# Designing a nanobody against a Floricoccus tropicus protein

The target was the glutaredoxin domain-containing protein from Floricoccus tropicus.

Target sequence: MQQVTIYTKSNCQPCKILKKHLTSKGIEFQELSIFDYIDELKEAGFRSAPVIKIDDEMFTGLDMNKLKTLLH

Starting nanobody, numbered sequentially rather than by an antibody scheme: EVQLVESGGGLVQPGGSLRLSCAASGFTISNYIMAWFRQAPGKEREGVSGIEVGDGDTYYADSVKGRFTISSDNAKNTVYLQMNSLRPEDTAVYYCARLEGWLDIKNPDSEDNYWGKGTLVTVSS

In silico complex, binder last:
Amino acid sequence: MQQVTIYTKSNCQPCKILKKHLTSKGIEFQELSIFDYIDELKEAGFRSAPVIKIDDEMFTGLDMNKLKTLLH
Amino acid sequence: EVQLVESGGGLVQPGGSLRLSCAASGFTISNYIMAWFRQAPGKEREGVSGIEVGDGDTYYADSVKGRFTISSDNAKNTVYLQMNSLRPEDTAVYYCARLEGWLDIKNPDSEDNYWGKGTLVTVSS
């Protein structure tokens, strides 16, 4: 149904917080490295980790209001 | 004005160590991602290491992981790269940079990044 992808890096505290949040809510997600998707992420206006993509929408990874709105 | 001044380069034998310094002025490093890049003759500039000074998050290229350590001294507004177990393939001009974000460490084309003049490291017998 909903497709959730996160783009992370190693040694990244906000990435850990995002993953913990999704796991605590029982949300399945694909985890990808930001460094394997540089062109896509920069074209979408992102420069850092984490980034979360929910279906077709991407945003910076710790916007909890946006997470609540987009995750059903 | 933003300035980044590298020092500590030189000639060293394989297996040796060097410590590079990057003294920053015109801004406070604690709010930024500071990084080291290197460029060997005939090669593209590559990200070596980075640190988000405020939270301590780091990056190391696979080729240097375990041998190089990035650190900062906020009181001196300075970033360091400790380079141990140096190899001939580490020979390059090393540049200090202030990055807008972590993606710039692999793709540093952004006009918003700031660069030092570089310091030469030569690893040779």

Every structure and binding effect here is a computed prediction, presumably a reasonable guess but never measured.

Trial 1. G101D put an acidic side chain into the binder's CDR3 loop, where glycine had only grazed target R47 and S48. This variant's predicted binding was far weaker than that of the starting design, which remained the parent. No reliable bound structure emerged. Aspartate might have paired with the arginine, but the loop may need glycine's small size or backbone freedom.

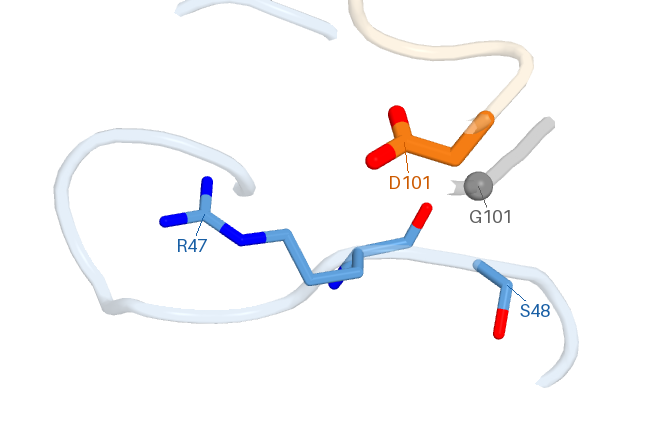
G101D beside target R47 and S48, with the old side chain gray, the new one orange and target residues blue. Dashes in these pictures mark polar contacts in a single prediction; some don't hold up in repeat predictions, and the text doesn't count them.

Trial 2. Y59S replaced the CDR2 tyrosine that rested against target F35. In this variant, modelled recognition of the target was much poorer. Its contacts could not be assigned with confidence, but serine is probably too small to replace the packing between two aromatic rings.

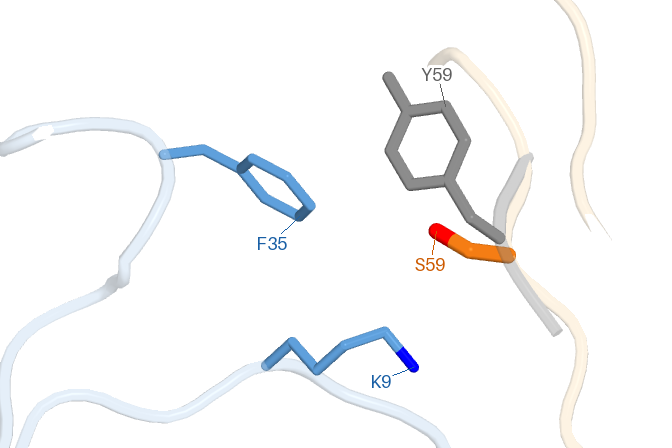
Y59S overlaid on the parent's pose, near target K9 and F35.

Trial 3. G101V placed a branched hydrophobic residue at the CDR3 glycine bordering target R47 and S48. The substitution was predicted to weaken the interaction greatly, leaving no clear binding mode. Since neutral valine fared like aspartate, crowding or backbone strain seemed a likelier cause than charge.

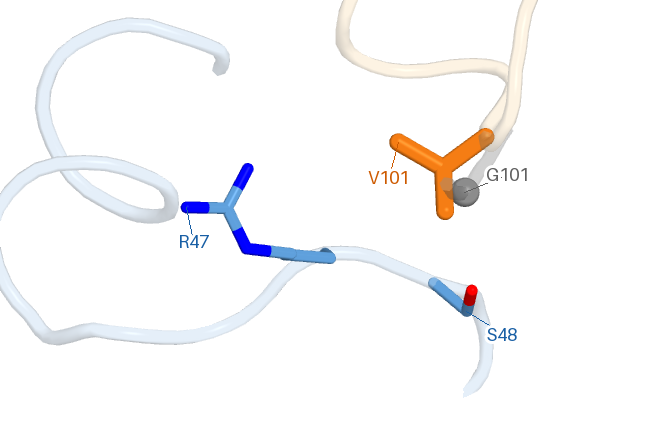
G101V next to target R47 and S48.

Trial 4. D57F/G101S/D104V changed both loops. In CDR2, D57 had touched target N11 and C12 and hydrogen-bonded to the Q13 backbone. In CDR3, G101 had skimmed target R47 and S48, while D104 formed a salt bridge with K42. This form performed far worse than the parent in the prediction, and its placement was uncertain. Losing the glycine might have been enough, though two polar contacts were also at stake.

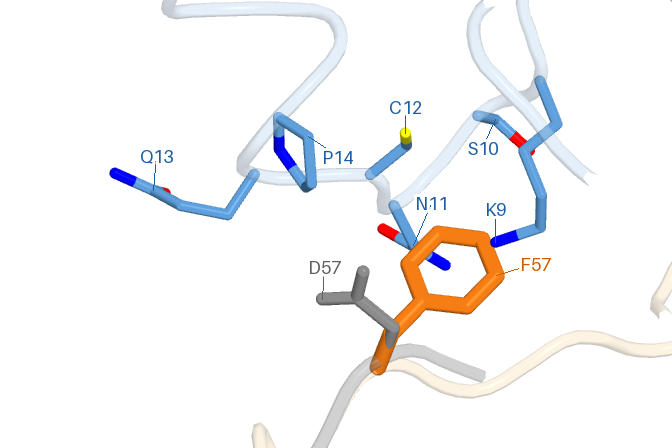
D57F overlaid on the parent's pose, near target N11, C12 and Q13.

Trial 5. D57F/Y59T/L103V altered the CDR2 contacts with target N11 to Q13 and F35, along with a CDR3 leucine. L103 had nestled among target I34, I38, L41, K42 and R47, pairing backbones with R47. With these substitutions, the nanobody was expected to bind much worse. No dependable pose was found, and although smaller residues at 59 and 103 may have left gaps, the blame could not be divided.

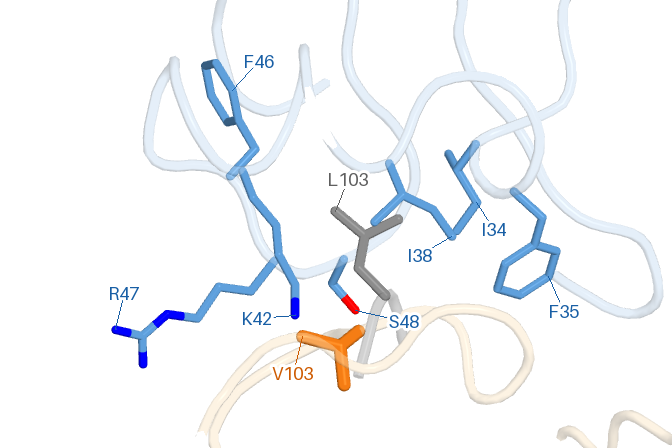
L103V overlaid on the parent's pose, among target I34, I38, K42 and R47.

Trial 6. Y59R exchanged the CDR2 ring lying against target F35 for a long, positive side chain. Computed binding was far weaker than the parent's, with no settled arrangement. Taken with the serine result, this suggested that length alone could not stand in for tyrosine's ring.

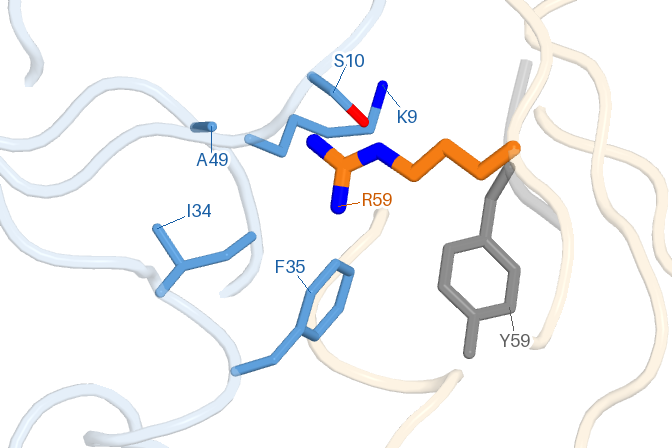
Y59R overlaid on the parent's pose, near target K9, I34 and F35.

Trial 7. D57Q put a longer, neutral amide in place of the CDR2 aspartate that met target N11, C12 and Q13. Predicted recognition was better, and this variant became the parent. Q57 lay against target F35, binder E52 and D55 gained salt bridges to K9, and D55 also touched N11. Backbone hydrogen bonds from binder T58 to target K9 and binder W102 to target S48 were lost, as was L103's packing on target K42. Removing the charge may have let CDR2 settle more favorably around K9.

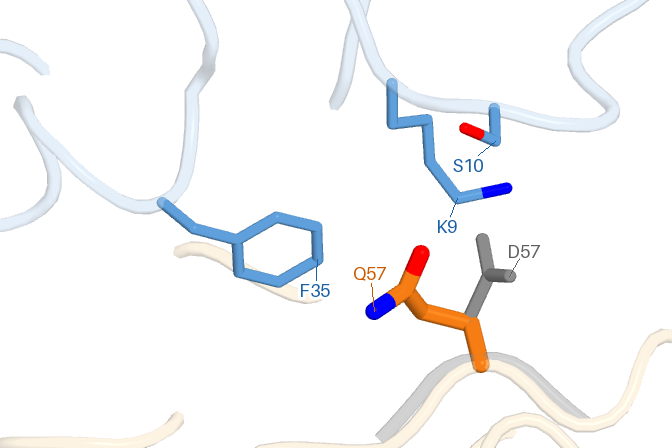
D57Q near target K9, S10 and F35, with the earlier binder overlaid on the variant's pose.

Trial 8. L103F/K106Q/E111K fell entirely in CDR3. L103 had sat among target I34, I38, L41 and F46 to S48, K106 had touched I38 and formed a salt bridge with D39, and E111 had no lasting partner. The combination was predicted to weaken the interaction severely, and gave no trustworthy structure. Phenylalanine may have been too bulky for the leucine's pocket, but its effect was not isolated.

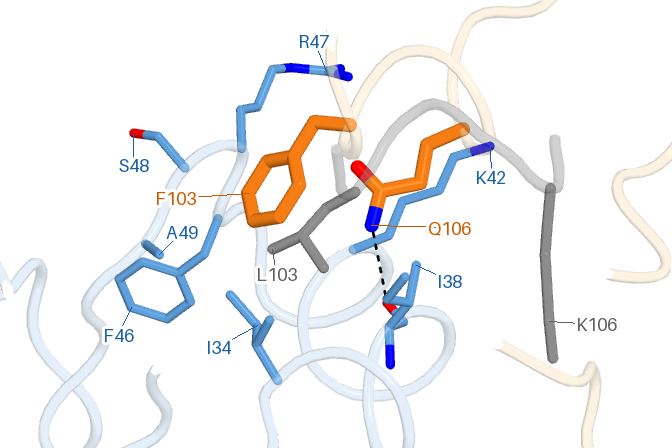
L103F/K106Q with target I34, I38, F46 and R47.

Trial 9. L103Y/D104Q/N113G replaced the same CDR3 leucine, the aspartate then paired with target K42 and R47, and an asparagine that brushed R47. In the model, this form performed much worse than the parent and could not be placed reliably. An oversized ring and lost charge pairing were both plausible causes.

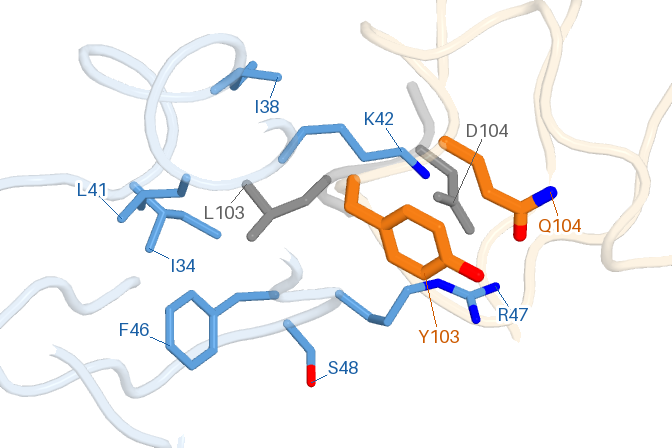
L103Y/D104Q overlaid on the parent's pose, near target I38, L41, K42 and R47.

Trial 10. D55L removed the CDR2 carboxylate that paired with target K9 and lay against N11. With leucine there, the nanobody was expected to bind far worse. Its position on the target was unresolved, but the parent's arrangement probably relied on a salt bridge that leucine cannot make.

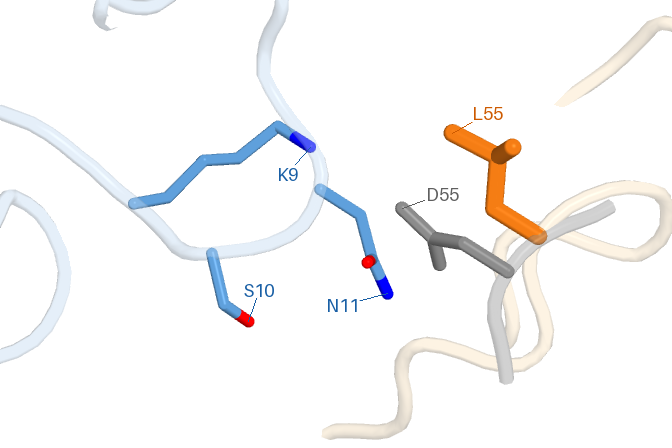
D55L beside target K9, S10 and N11.

Trial 11. D55L/G56S/K106I combined the same substitution beside target K9 with changes to CDR2's G56, which had no stable contact, and CDR3's K106, which met target I38 and D39. Predicted binding was far stronger than the parent's, making this the new parent. The binder shifted: S56 packed against target Q13 and paired backbones with it, L55 lightly touched Q13, P14 and L62, and I106 covered F35 and I38. Binder Q57 reached target C12 and the A49 backbone, and T58 regained its bond to K9. Binder E52 lost its salt bridge to K9, while Q57 and W102 left F35. Since D55L alone had fared badly, G56S, K106I or both made the difference, perhaps through the new backbone bond and hydrophobic packing.

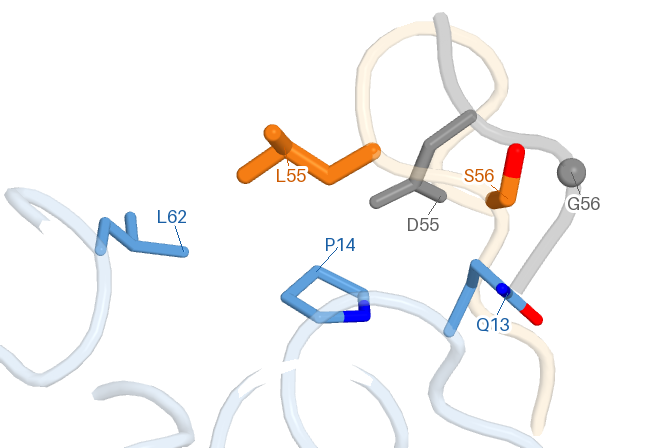
D55L/G56S near target Q13, P14 and L62, with the earlier binder overlaid on the variant's pose.

Trial 12. G101R introduced a long, basic side chain where CDR3 passed close to target R47 and S48. Modelled recognition was much poorer, with no convincing complex. Repulsion from R47 was possible, but a need for glycine would also explain the aspartate and valine results.

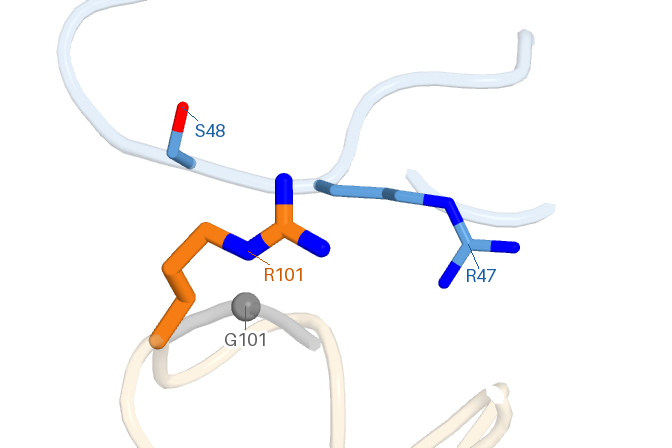
G101R alongside target R47 and S48.

Trial 13. N107S shortened a CDR3 residue whose backbone hydrogen-bonded to target K42. The substitution was predicted to strengthen the interaction, and was carried forward into the parent. S107 kept that bond, added a side-chain hydrogen bond to K42 and packed against target I38. The compact hydroxyl group apparently fitted this helix better than the amide had.

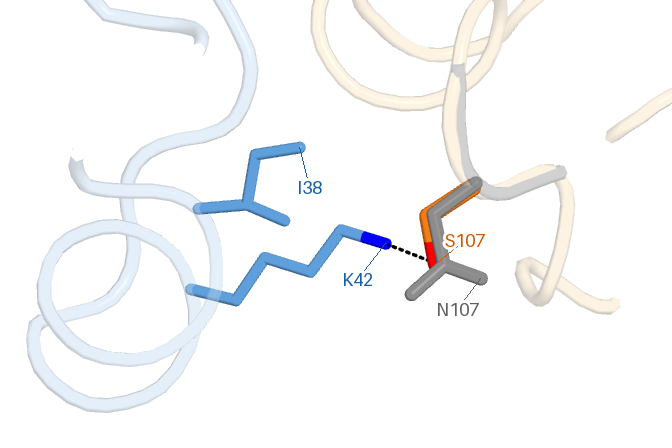
N107S with target I38 and K42.

Trial 14. Q57H/L103I/D104S changed the CDR2 glutamine contacting target K9, C12 and A49, the CDR3 leucine lodged between the target helix and R47, and the aspartate paired with R47. This form's computed performance was far below the parent's, and its contacts were uncertain. Even isoleucine's different branching might have upset the packing, though either polar substitution could have been responsible.

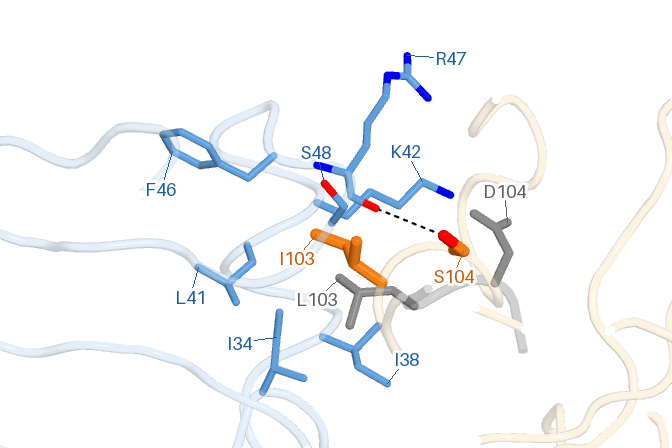
L103I/D104S among target I34, I38, K42 and R47.

Trial 15. T58I/D109R/S110P spanned CDR2 and CDR3. The T58 backbone had hydrogen-bonded to target K9 and N11, D109 had formed salt bridges with K42 and R47, and S110 had just reached R47. With these changes, the nanobody was expected to bind much worse, and no firm pose emerged. Reversing a charge beside two basic residues was a likely cause, although the other substitutions could have distorted the loops.

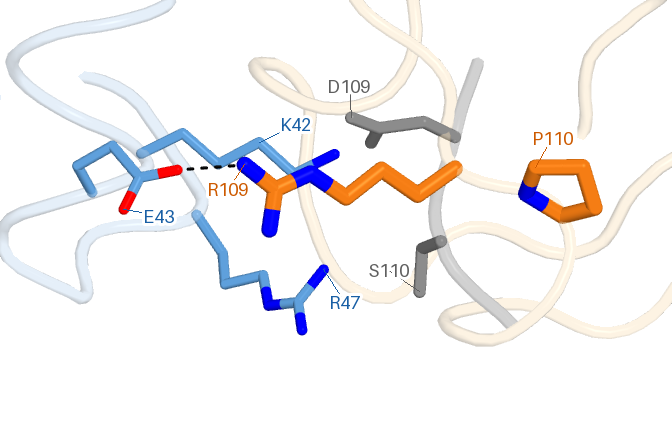
D109R/S110P near target K42, E43 and R47.

Trial 16. S56I enlarged the CDR2 residue that packed and paired backbones with target Q13. Predicted binding was on par with that of the parent, so serine was retained. I56 made the same contacts, suggesting that the backbone mattered more here than serine's hydroxyl group.

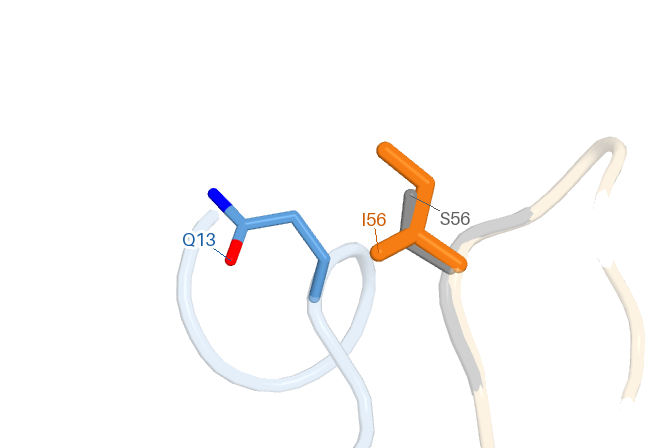
S56I against target Q13.

Trial 17. S110G removed a CDR3 side chain at the fringe of target R47. Recognition was intact in the model, and the parent stayed unchanged. Glycine kept the same marginal contact, so the serine side chain probably contributed little.

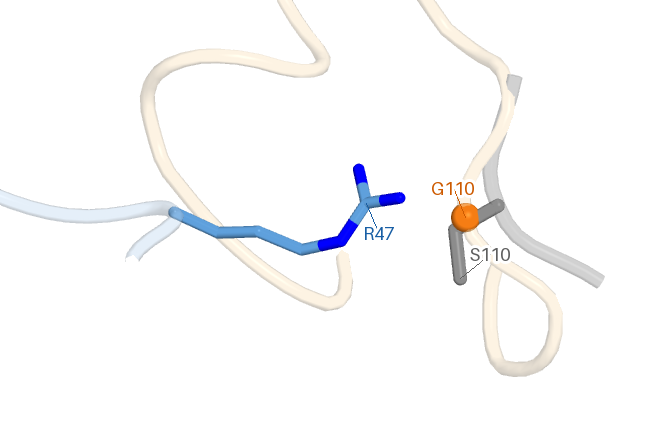
S110G near target R47.

Trial 18. G101T added a branched, polar side chain at the CDR3 glycine skirting target R47 and S48. It was predicted to weaken the interaction sharply, leaving the bound geometry unclear. Acidic, hydrophobic, basic and polar replacements had now behaved alike, pointing to a constraint on space or backbone shape.

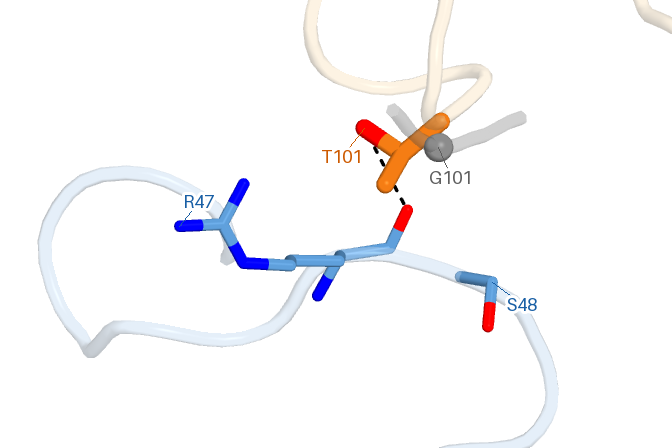
G101T beside target R47 and S48.

Trial 19. D109W put a large aromatic residue in place of the CDR3 aspartate bridging target K42 and R47. With tryptophan there, the nanobody was expected to bind far worse. No new contacts could be trusted, but this substitution stood alone, supporting the inference that the basic patch favors a small acidic partner.

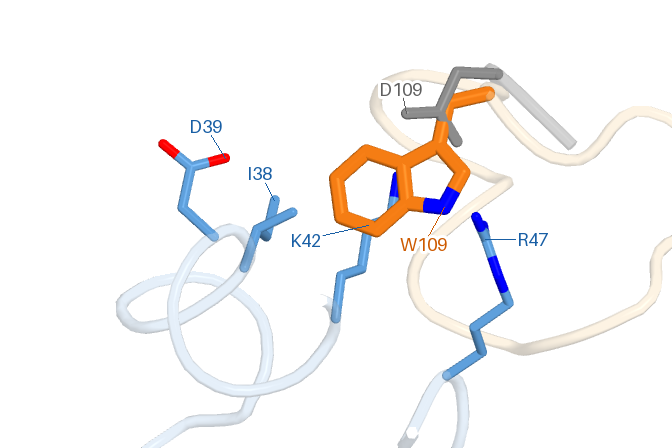
D109W overlaid on the parent's pose, near target I38, D39, K42 and R47.

The best design came from trial 13 and carried D55L/G56S/D57Q/K106I/N107S. It had a confidently modelled interface and was predicted to bind far better than the start.

Final sequence: EVQLVESGGGLVQPGGSLRLSCAASGFTISNYIMAWFRQAPGKEREGVSGIEVGLSQTYYADSVKGRFTISSDNAKNTVYLQMNSLRPEDTAVYYCARLEGWLDIISPDSEDNYWGKGTLVTVSS

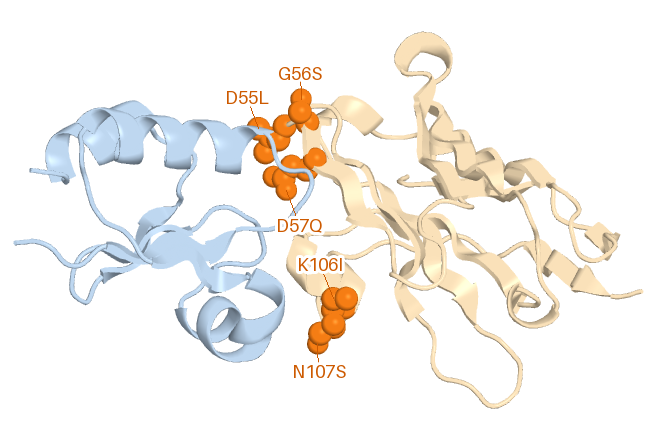
The final complex, with the target pale blue, the binder pale orange and side chains that differ from the start as orange spheres.

Along the target helix bearing I34, F35, I38 and L41, the predictions favored hydrophobic packing from binder Y59, L103, I105 and I106. Beside it, target K42 and R47 were met by the binder's acidic E100, D104 and D109 and by a small hydrogen-bonding serine at 107. Binder W102 and L103 also paired backbones with R47, although E100, W102 and I105 were never varied.

Around target K9 to P14, the favored design used backbone hydrogen bonds from binder positions 56 and 58 and a neutral glutamine at 57. Leucine at 55 rested on target P14, but was favored only alongside G56S/K106I. Binder position 56 accepted serine or isoleucine, and 110 accepted serine or glycine.

The predictions argued most clearly against giving binder G101 a side chain, removing the ring of Y59 or replacing the acid at 109. Keeping L103 and D104 also looked prudent, though they were only ever changed in combinations.